User: A phenylalanine sits on a helix at the binding site of my target, an HNH endonuclease from Enterobacteriaceae. I have a 63-residue minibinder with three helices for that site.

Target: MTIAKSLSQKIAGMKTAWYNKAPALNKPLLVLYVLSQYKKGHERLFLFQDEIQYQLRDLLKRYGPKRSSYEVLMPFWRLKHDGFWALEGTDSALLRSPEEPRLQTVLDNNLRGGFDVTSFSLLQNQKFLIDSLAKQVIEQYLPIEFHSALFKELGFETPEPFEVNESPNDRIALVQPDIEIITQDLSIDETTRTALIQARIGQGNFRAECLRLYPACPVTGITFQPLLRASHIKPWSACQTAKERLDPHNGLMLAAHIDTLFDSGWISFANEGDVLISNHLDFGTCDKLNLPERIIALPKPSYNYMEWHRQNVFKG

Starting design: SKEEKRIKARKEFKKVLKEFIEKYGDDLAILFIRMFSDALAAGRYDRAIEILDESKKNLKKLQ

The two are predicted to dock like this:
Amino acid sequence: MTIAKSLSQKIAGMKTAWYNKAPALNKPLLVLYVLSQYKKGHERLFLFQDEIQYQLRDLLKRYGPKRSSYEVLMPFWRLKHDGFWALEGTDSALLRSPEEPRLQTVLDNNLRGGFDVTSFSLLQNQKFLIDSLAKQVIEQYLPIEFHSALFKELGFETPEPFEVNESPNDRIALVQPDIEIITQDLSIDETTRTALIQARIGQGNFRAECLRLYPACPVTGITFQPLLRASHIKPWSACQTAKERLDPHNGLMLAAHIDTLFDSGWISFANEGDVLISNHLDFGTCDKLNLPERIIALPKPSYNYMEWHRQNVFKG
Amino acid sequence: SKEEKRIKARKEFKKVLKEFIEKYGDDLAILFIRMFSDALAAGRYDRAIEILDESKKNLKKLQ
């Protein structure tokens, strides 16, 4: 028996081409346009001719790389392979063909496309999902500088920056009781509970606070944020309270390979900054890592977390 | 008051979340939690209640 993917998973897994380390925006912008129109009450299927043909082109001109022409038919057609998209036209043999259709054939057959019936019904019954899936697509595919413009232009609910009305500490206090409700609900299995708690905490806030404390990896000096991980000192699963889980002093910003060493207990740190290296880490590997003898001293609020790490995670 | 709205929303959230997971599964429930949580964190308590009310209404619909 095969477990069916959710609409969120199907959209996250869309097959896209890649240009210069970035995915092509053709399918993402098409999905965003369609979601925006569903929010406005559009019917399930969209005519390619004169609606998708021009609307997607215009979005690609505004948000995609500059080109002399824009491919709009192929994303509309190829989405049929991503598990949430349906095509309709007057010739069913066209729809089953493995060959990519010529534009004139598409126009002659009044090709229409949109979400399949099940996905559309879900979006009509739970309309907040339109905004949630749009946010998911924008965050996954679009550069950060376009996010505000996309939310505004397409009429999606704008995510509020947390600093507008609330400080991070005030926000944590507001959400802590909800985390406790999820944590205490024994009817939810442990894997689901963990995912729901992480979603509720908003893991991006922990990372942002850790970056404020550690603008660079304290071991390597690396500042290039895509290489940095916000690593819990006392592991998330071992924390007893939401306060511990959310506390940025229970975190370090570490380069990915340092995070692996720390999280697995091959290294730890003294409060004064000495790098503690496990006796079980082989010498050849240790030598090639070129670890410093010391980093900056830990802030005092981190002392108890690091003591726990030394006692419970560090391999000695 | 804002505190009374928050207490009411939190009580309803637990019930609605349980039913939402049963009907739609875990992955979509994560999106539900995120929308509700973001509204609360932004101080938009009426929006958070609206999300709960829409979900509750639609969870009661016959299949």

How do they fit together?

Expert: That residue, the target's Phe128, is surrounded by binder residues Phe20, Phe32, Met35 and Ile51. The binder's second helix also reaches across to target Leu196, Ala199 and Arg200. All structures and outcomes here are computed predictions, with no experimental test behind them.

User: What does Ala29Lys + Glu54Phe do to the binder?

Expert: It is predicted to impair binding severely. Ala29, on helix 2, only grazes target Leu196, while Glu54, on helix 3, lies against target Lys127 and hydrogen-bonds to its backbone. The variant cannot be placed reliably, so its contacts are unknown. The starting design stays.

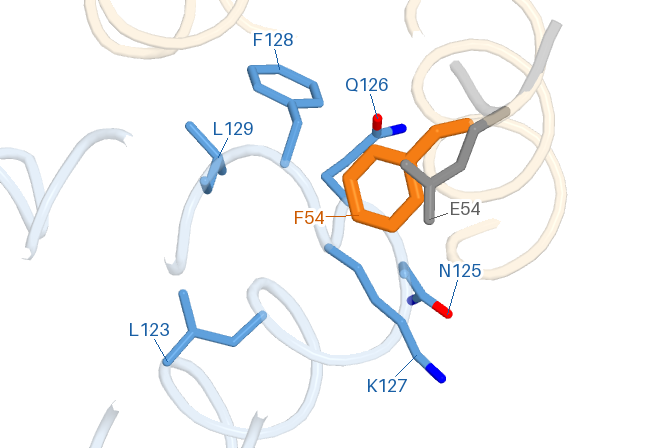
Glu54Phe is overlaid on the earlier pose near target Gln126, Lys127 and Phe128, with the old side chain gray, the new one orange and target residues blue. The close-ups each come from a single predicted structure, whose polar contacts are dashed; the description keeps to bonds found in a majority of the models.

User: And Met35Ser + Leu40Met?

Expert: Predicted binding is greatly improved, making this the best design so far. Both positions are on helix 2. Met35 rests against target Phe128 and Ser132; the smaller serine keeps the Phe128 contact and hydrogen-bonds to Ser132. Leu40 only brushes the target, and Met40 has no lasting contact. Binder Arg34 also gains contact with target Ala199. The new hydrogen bond may explain the gain, though neither substitution is tried alone.

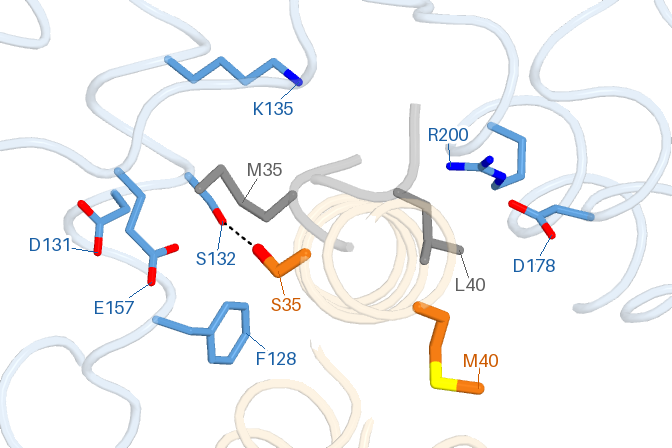
Met35Ser + Leu40Met is shown with target Phe128, Ser132, Asp178 and Arg200.

User: Building on that, what about Phe20Leu?

Expert: This is expected to reduce affinity sharply, so Phe20 stays. Its ring, on helix 1, lies against target Gln126 and Phe128. With leucine no dependable pose emerges, which suggests that the broad aromatic surface matters here.

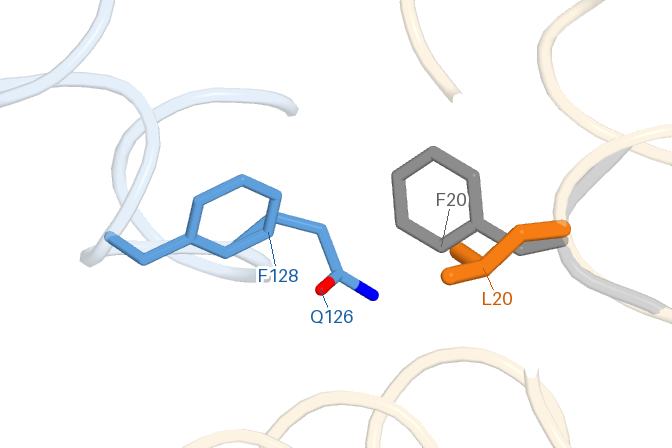
Phe20Leu is overlaid on the earlier pose beside target Gln126 and Phe128.

User: How does Arg34Leu fare?

Expert: Predicted binding is essentially unchanged, and Arg34 is retained. From helix 2, it forms a salt bridge with target Glu139 and touches Ala199, but sits near the target's positive Lys135. Leucine holds none of these contacts, so losing both attraction and repulsion may even out.

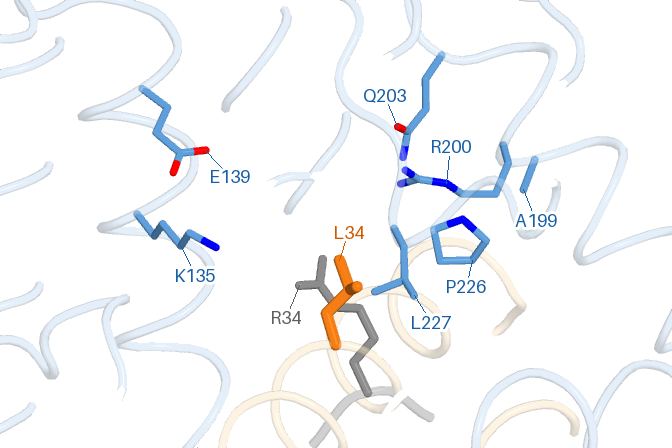
Arg34Leu is shown with target Lys135, Glu139 and Ala199.

User: What happens with Asp38Glu + Ser55Met?

Expert: Predicted binding is much reduced, and the pair is dropped. Asp38, on helix 2, makes a salt bridge to target Lys135, and Ser55, on helix 3, hydrogen-bonds to target Gln126. Longer side chains might disturb either link, but the variant's placement is too uncertain to tell.

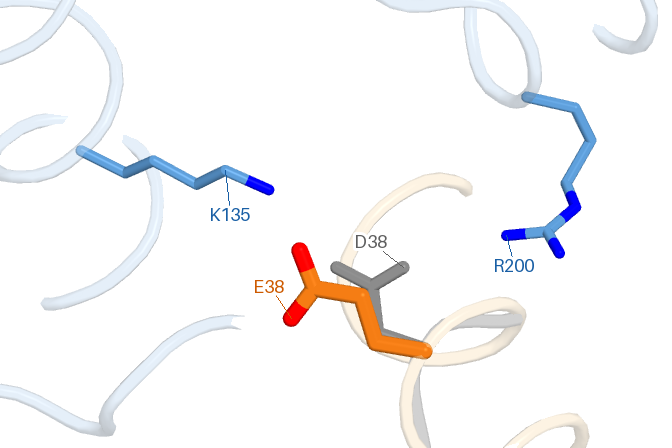
Asp38Glu is overlaid on the earlier pose near target Lys135 and Arg200.

User: And Lys14Arg + Leu17Ala?

Expert: This helix 1 pair is predicted to impair binding and is not kept. Lys14 only skims target Asp185, whereas arginine forms a salt bridge with it and touches Ile181. Alanine, however, loses Leu17's contact with target Leu196. That hydrophobic loss may outweigh the added charge pair.

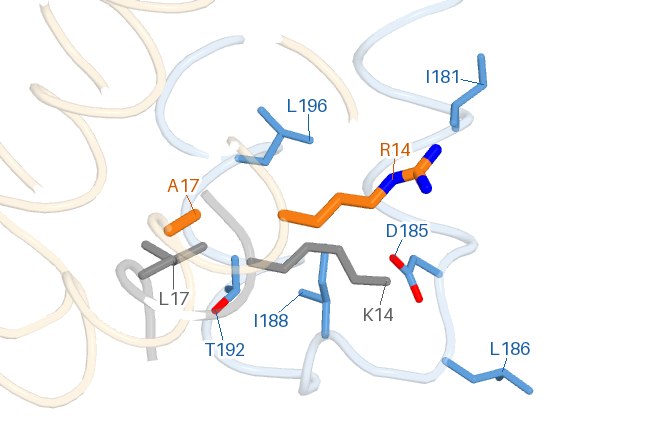
Lys14Arg + Leu17Ala is shown with target Ile181, Asp185 and Leu196.

User: What does the trial of Ser37Arg + Ser55Tyr give?

Expert: It is expected to reduce affinity greatly, so both serines stay. Ser37, on helix 2, touches target Arg200; arginine instead reaches target Ile172, Gln176, Ile179 and Ile201. Tyr55 meets target Gln126 without serine's hydrogen bond. The binder shifts and its Ile33 loses target Leu196, suggesting too much bulk for the earlier fit.

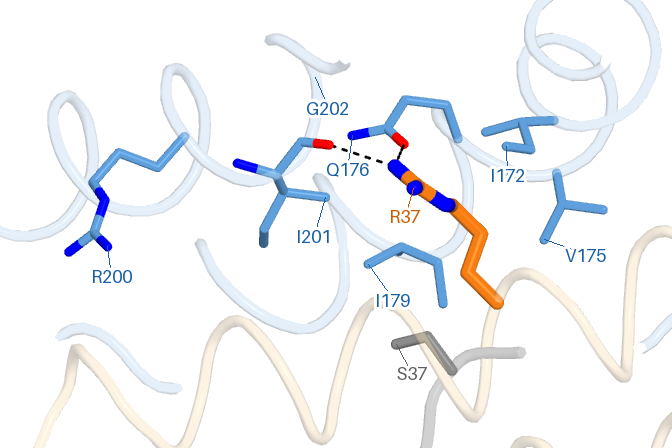
Ser37Arg is shown with target Ile172, Gln176, Ile179 and Arg200.

User: What about Asp26Glu?

Expert: It is predicted to improve binding and joins the best design so far. Asp26, on helix 2, hardly reaches target Thr191, and glutamate has no persistent contact in this trial. Binder Asp27 gains contact with target Ser6, while binder Arg34 loses target Ala199. These contacts do not clearly explain the gain.

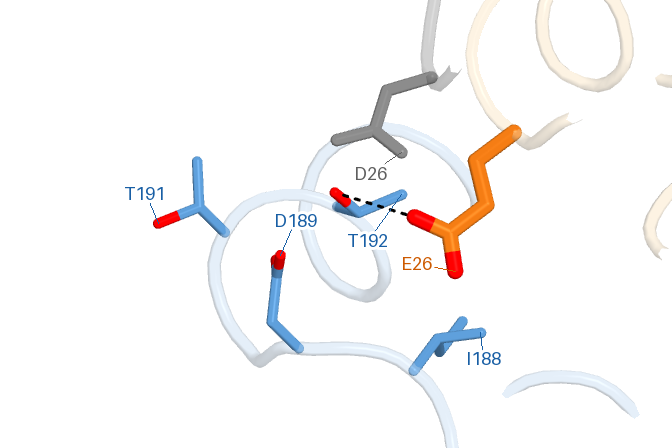
Asp26Glu is shown with target Asp189, Thr191 and Thr192.

User: And Glu54Lys?

Expert: Predicted binding is strongly reduced, so Glu54 stays. Glutamate touches target Gln126 and Lys127, hydrogen-bonding to the latter's backbone, while the lysine variant finds no reliable pose. An acid may suit the neighborhood of positive Lys127, which would also fit the trial containing Glu54Phe.

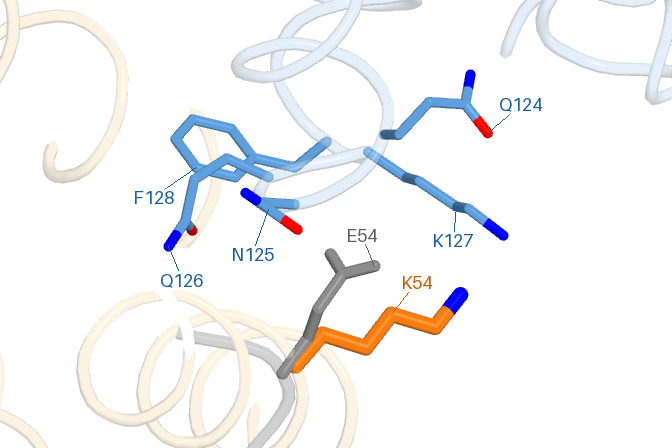
Glu54Lys is overlaid on the earlier pose near target Gln126 and Lys127.

User: How about Leu28Phe?

Expert: This substitution is predicted to impair binding heavily and is discarded. Leu28, on helix 2, nestles against target Ser6 and Leu122. A rigid ring may be too large there, although the variant yields no trustworthy pose to confirm it.

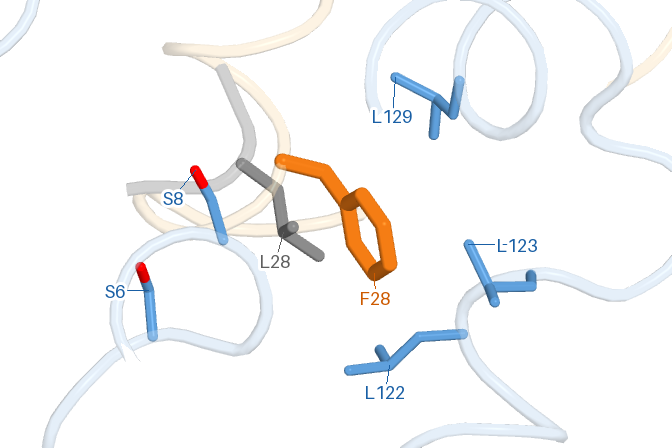
Leu28Phe is shown with target Ser6, Leu122 and Leu129.

User: What does Lys14Ile do?

Expert: It leaves predicted binding about the same, and Lys14 remains. Lysine has no stable contact in the best design so far, while isoleucine meets target Ile181 and Leu196. The contacts do not show why this extra hydrophobic packing brings no benefit.

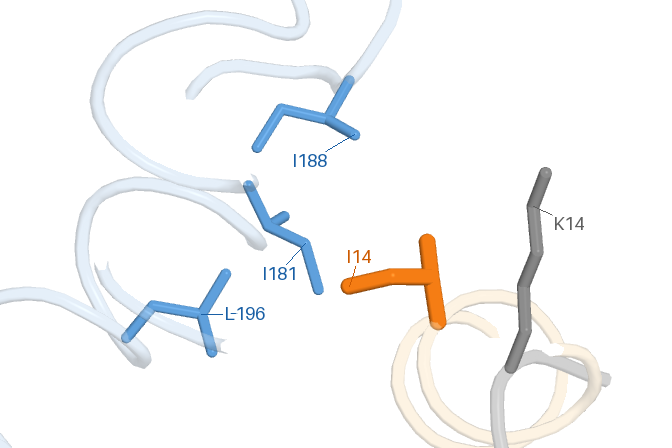
Lys14Ile is shown with target Ile181, Ile188 and Leu196.

User: And Phe32Leu + Ala39Leu?

Expert: Together they are expected to enhance affinity, and both are carried forward. On helix 2, Leu32 touches target Phe128 as phenylalanine does, and Leu39 grazes target Glu157 where alanine has no regular partner. Elsewhere, binder Arg44 gains a salt bridge to Glu157, Asp38 meets target Pro159, and the Ser55 backbone hydrogen-bonds to target Gln126, while binder Tyr24 and Glu54 lose hydrogen bonds. The benefit may come from this resettling, and neither substitution can be credited alone.

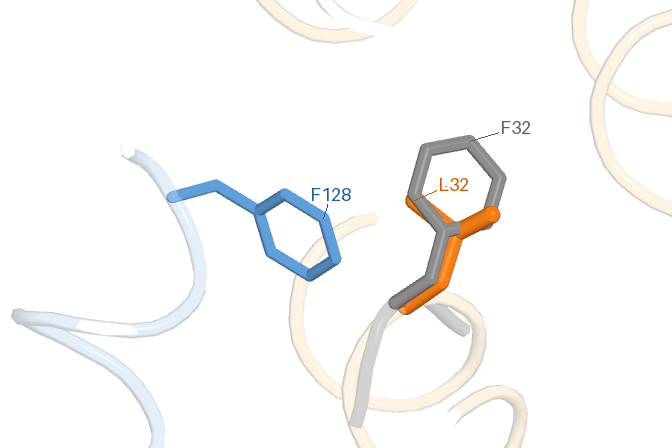
Phe32Leu is shown with target Phe128.

User: What about Leu17His + Met40Gln?

Expert: Predicted binding is greatly reduced, so neither is kept. Leu17 lies against target Leu196, and Met40 just brushes target Val175 and Asp178. The variant has no dependable placement. Losing hydrophobic Leu17 would also fit the trial containing Leu17Ala, but neither trial isolates it.

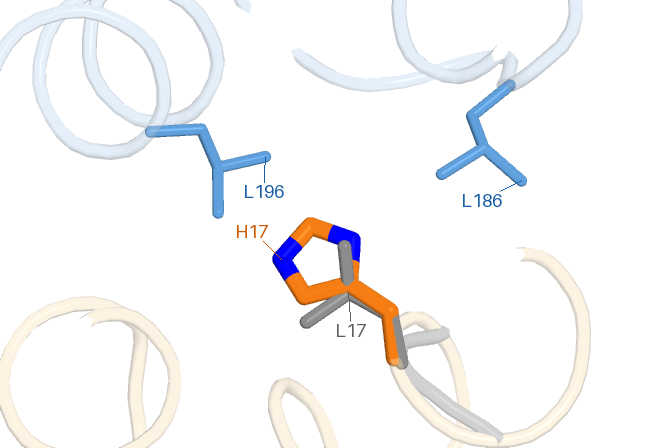
Leu17His is overlaid on the earlier pose near target Leu186 and Leu196.

User: How does Ile51Phe fare?

Expert: It is expected to reduce affinity steeply, so Ile51 stays. Both side chains reach target Phe128 from helix 3, but the variant loses the salt bridge from binder Arg44 to target Glu157. The larger ring may disturb the surrounding fit.

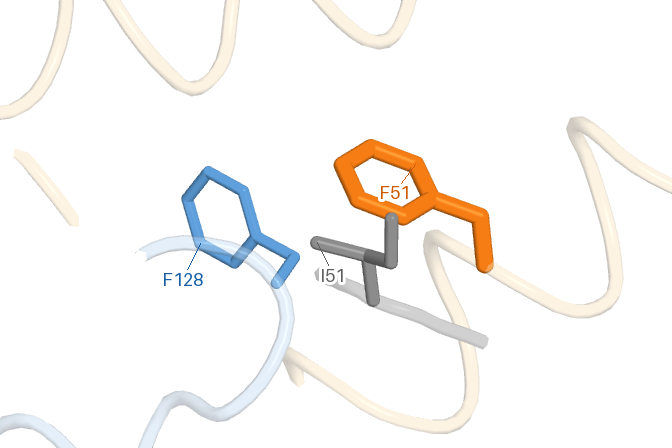
Ile51Phe is shown with target Phe128.

User: Which design is best overall?

Expert: The one carrying Asp26Glu + Phe32Leu + Met35Ser + Ala39Leu + Leu40Met. Its predicted binding is greatly improved over the start, and its interface is modelled with confidence.

Final design: SKEEKRIKARKEFKKVLKEFIEKYGEDLAILLIRSFSDLMAAGRYDRAIEILDESKKNLKKLQ

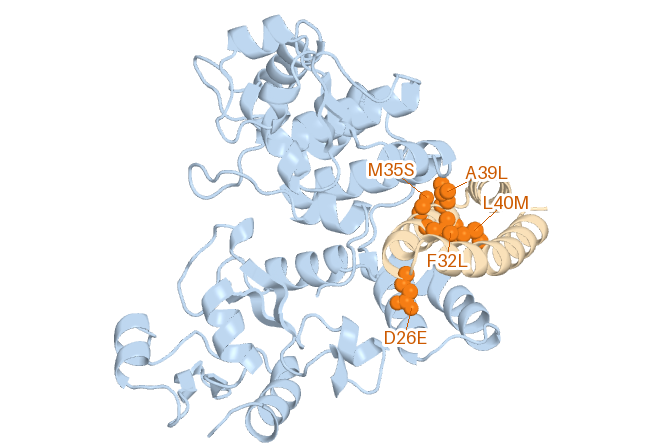
The whole final complex is shown with the target pale blue, the binder pale orange and side chains that differ from the start as orange spheres.

User: So what does this target want from a binder?

Expert: Around target Phe128, the predictions favor an aromatic ring at binder position 20 and aliphatic Ile51, along with Leu32 and small, polar Ser35, each of which arrives in a pair. Hydrophobic Leu28 and Leu17 cover target Leu122 and Leu196, supported by binder Leu31 and Ile33, which are never varied.

Among polar contacts, they favor an acid at binder position 38 facing target Lys135, arginine at 44 facing target Glu157, and serine at 55 for target Gln126, plus glutamates at 26 and 54. Positions 14 and 34 appear more tolerant. The predictions disfavor aromatic bulk at 28 and 51, leucine at 20 and a positive charge at 54. On the weaker evidence of paired substitutions, they also disfavor small or polar residues at 17 and large ones at 37 and 55.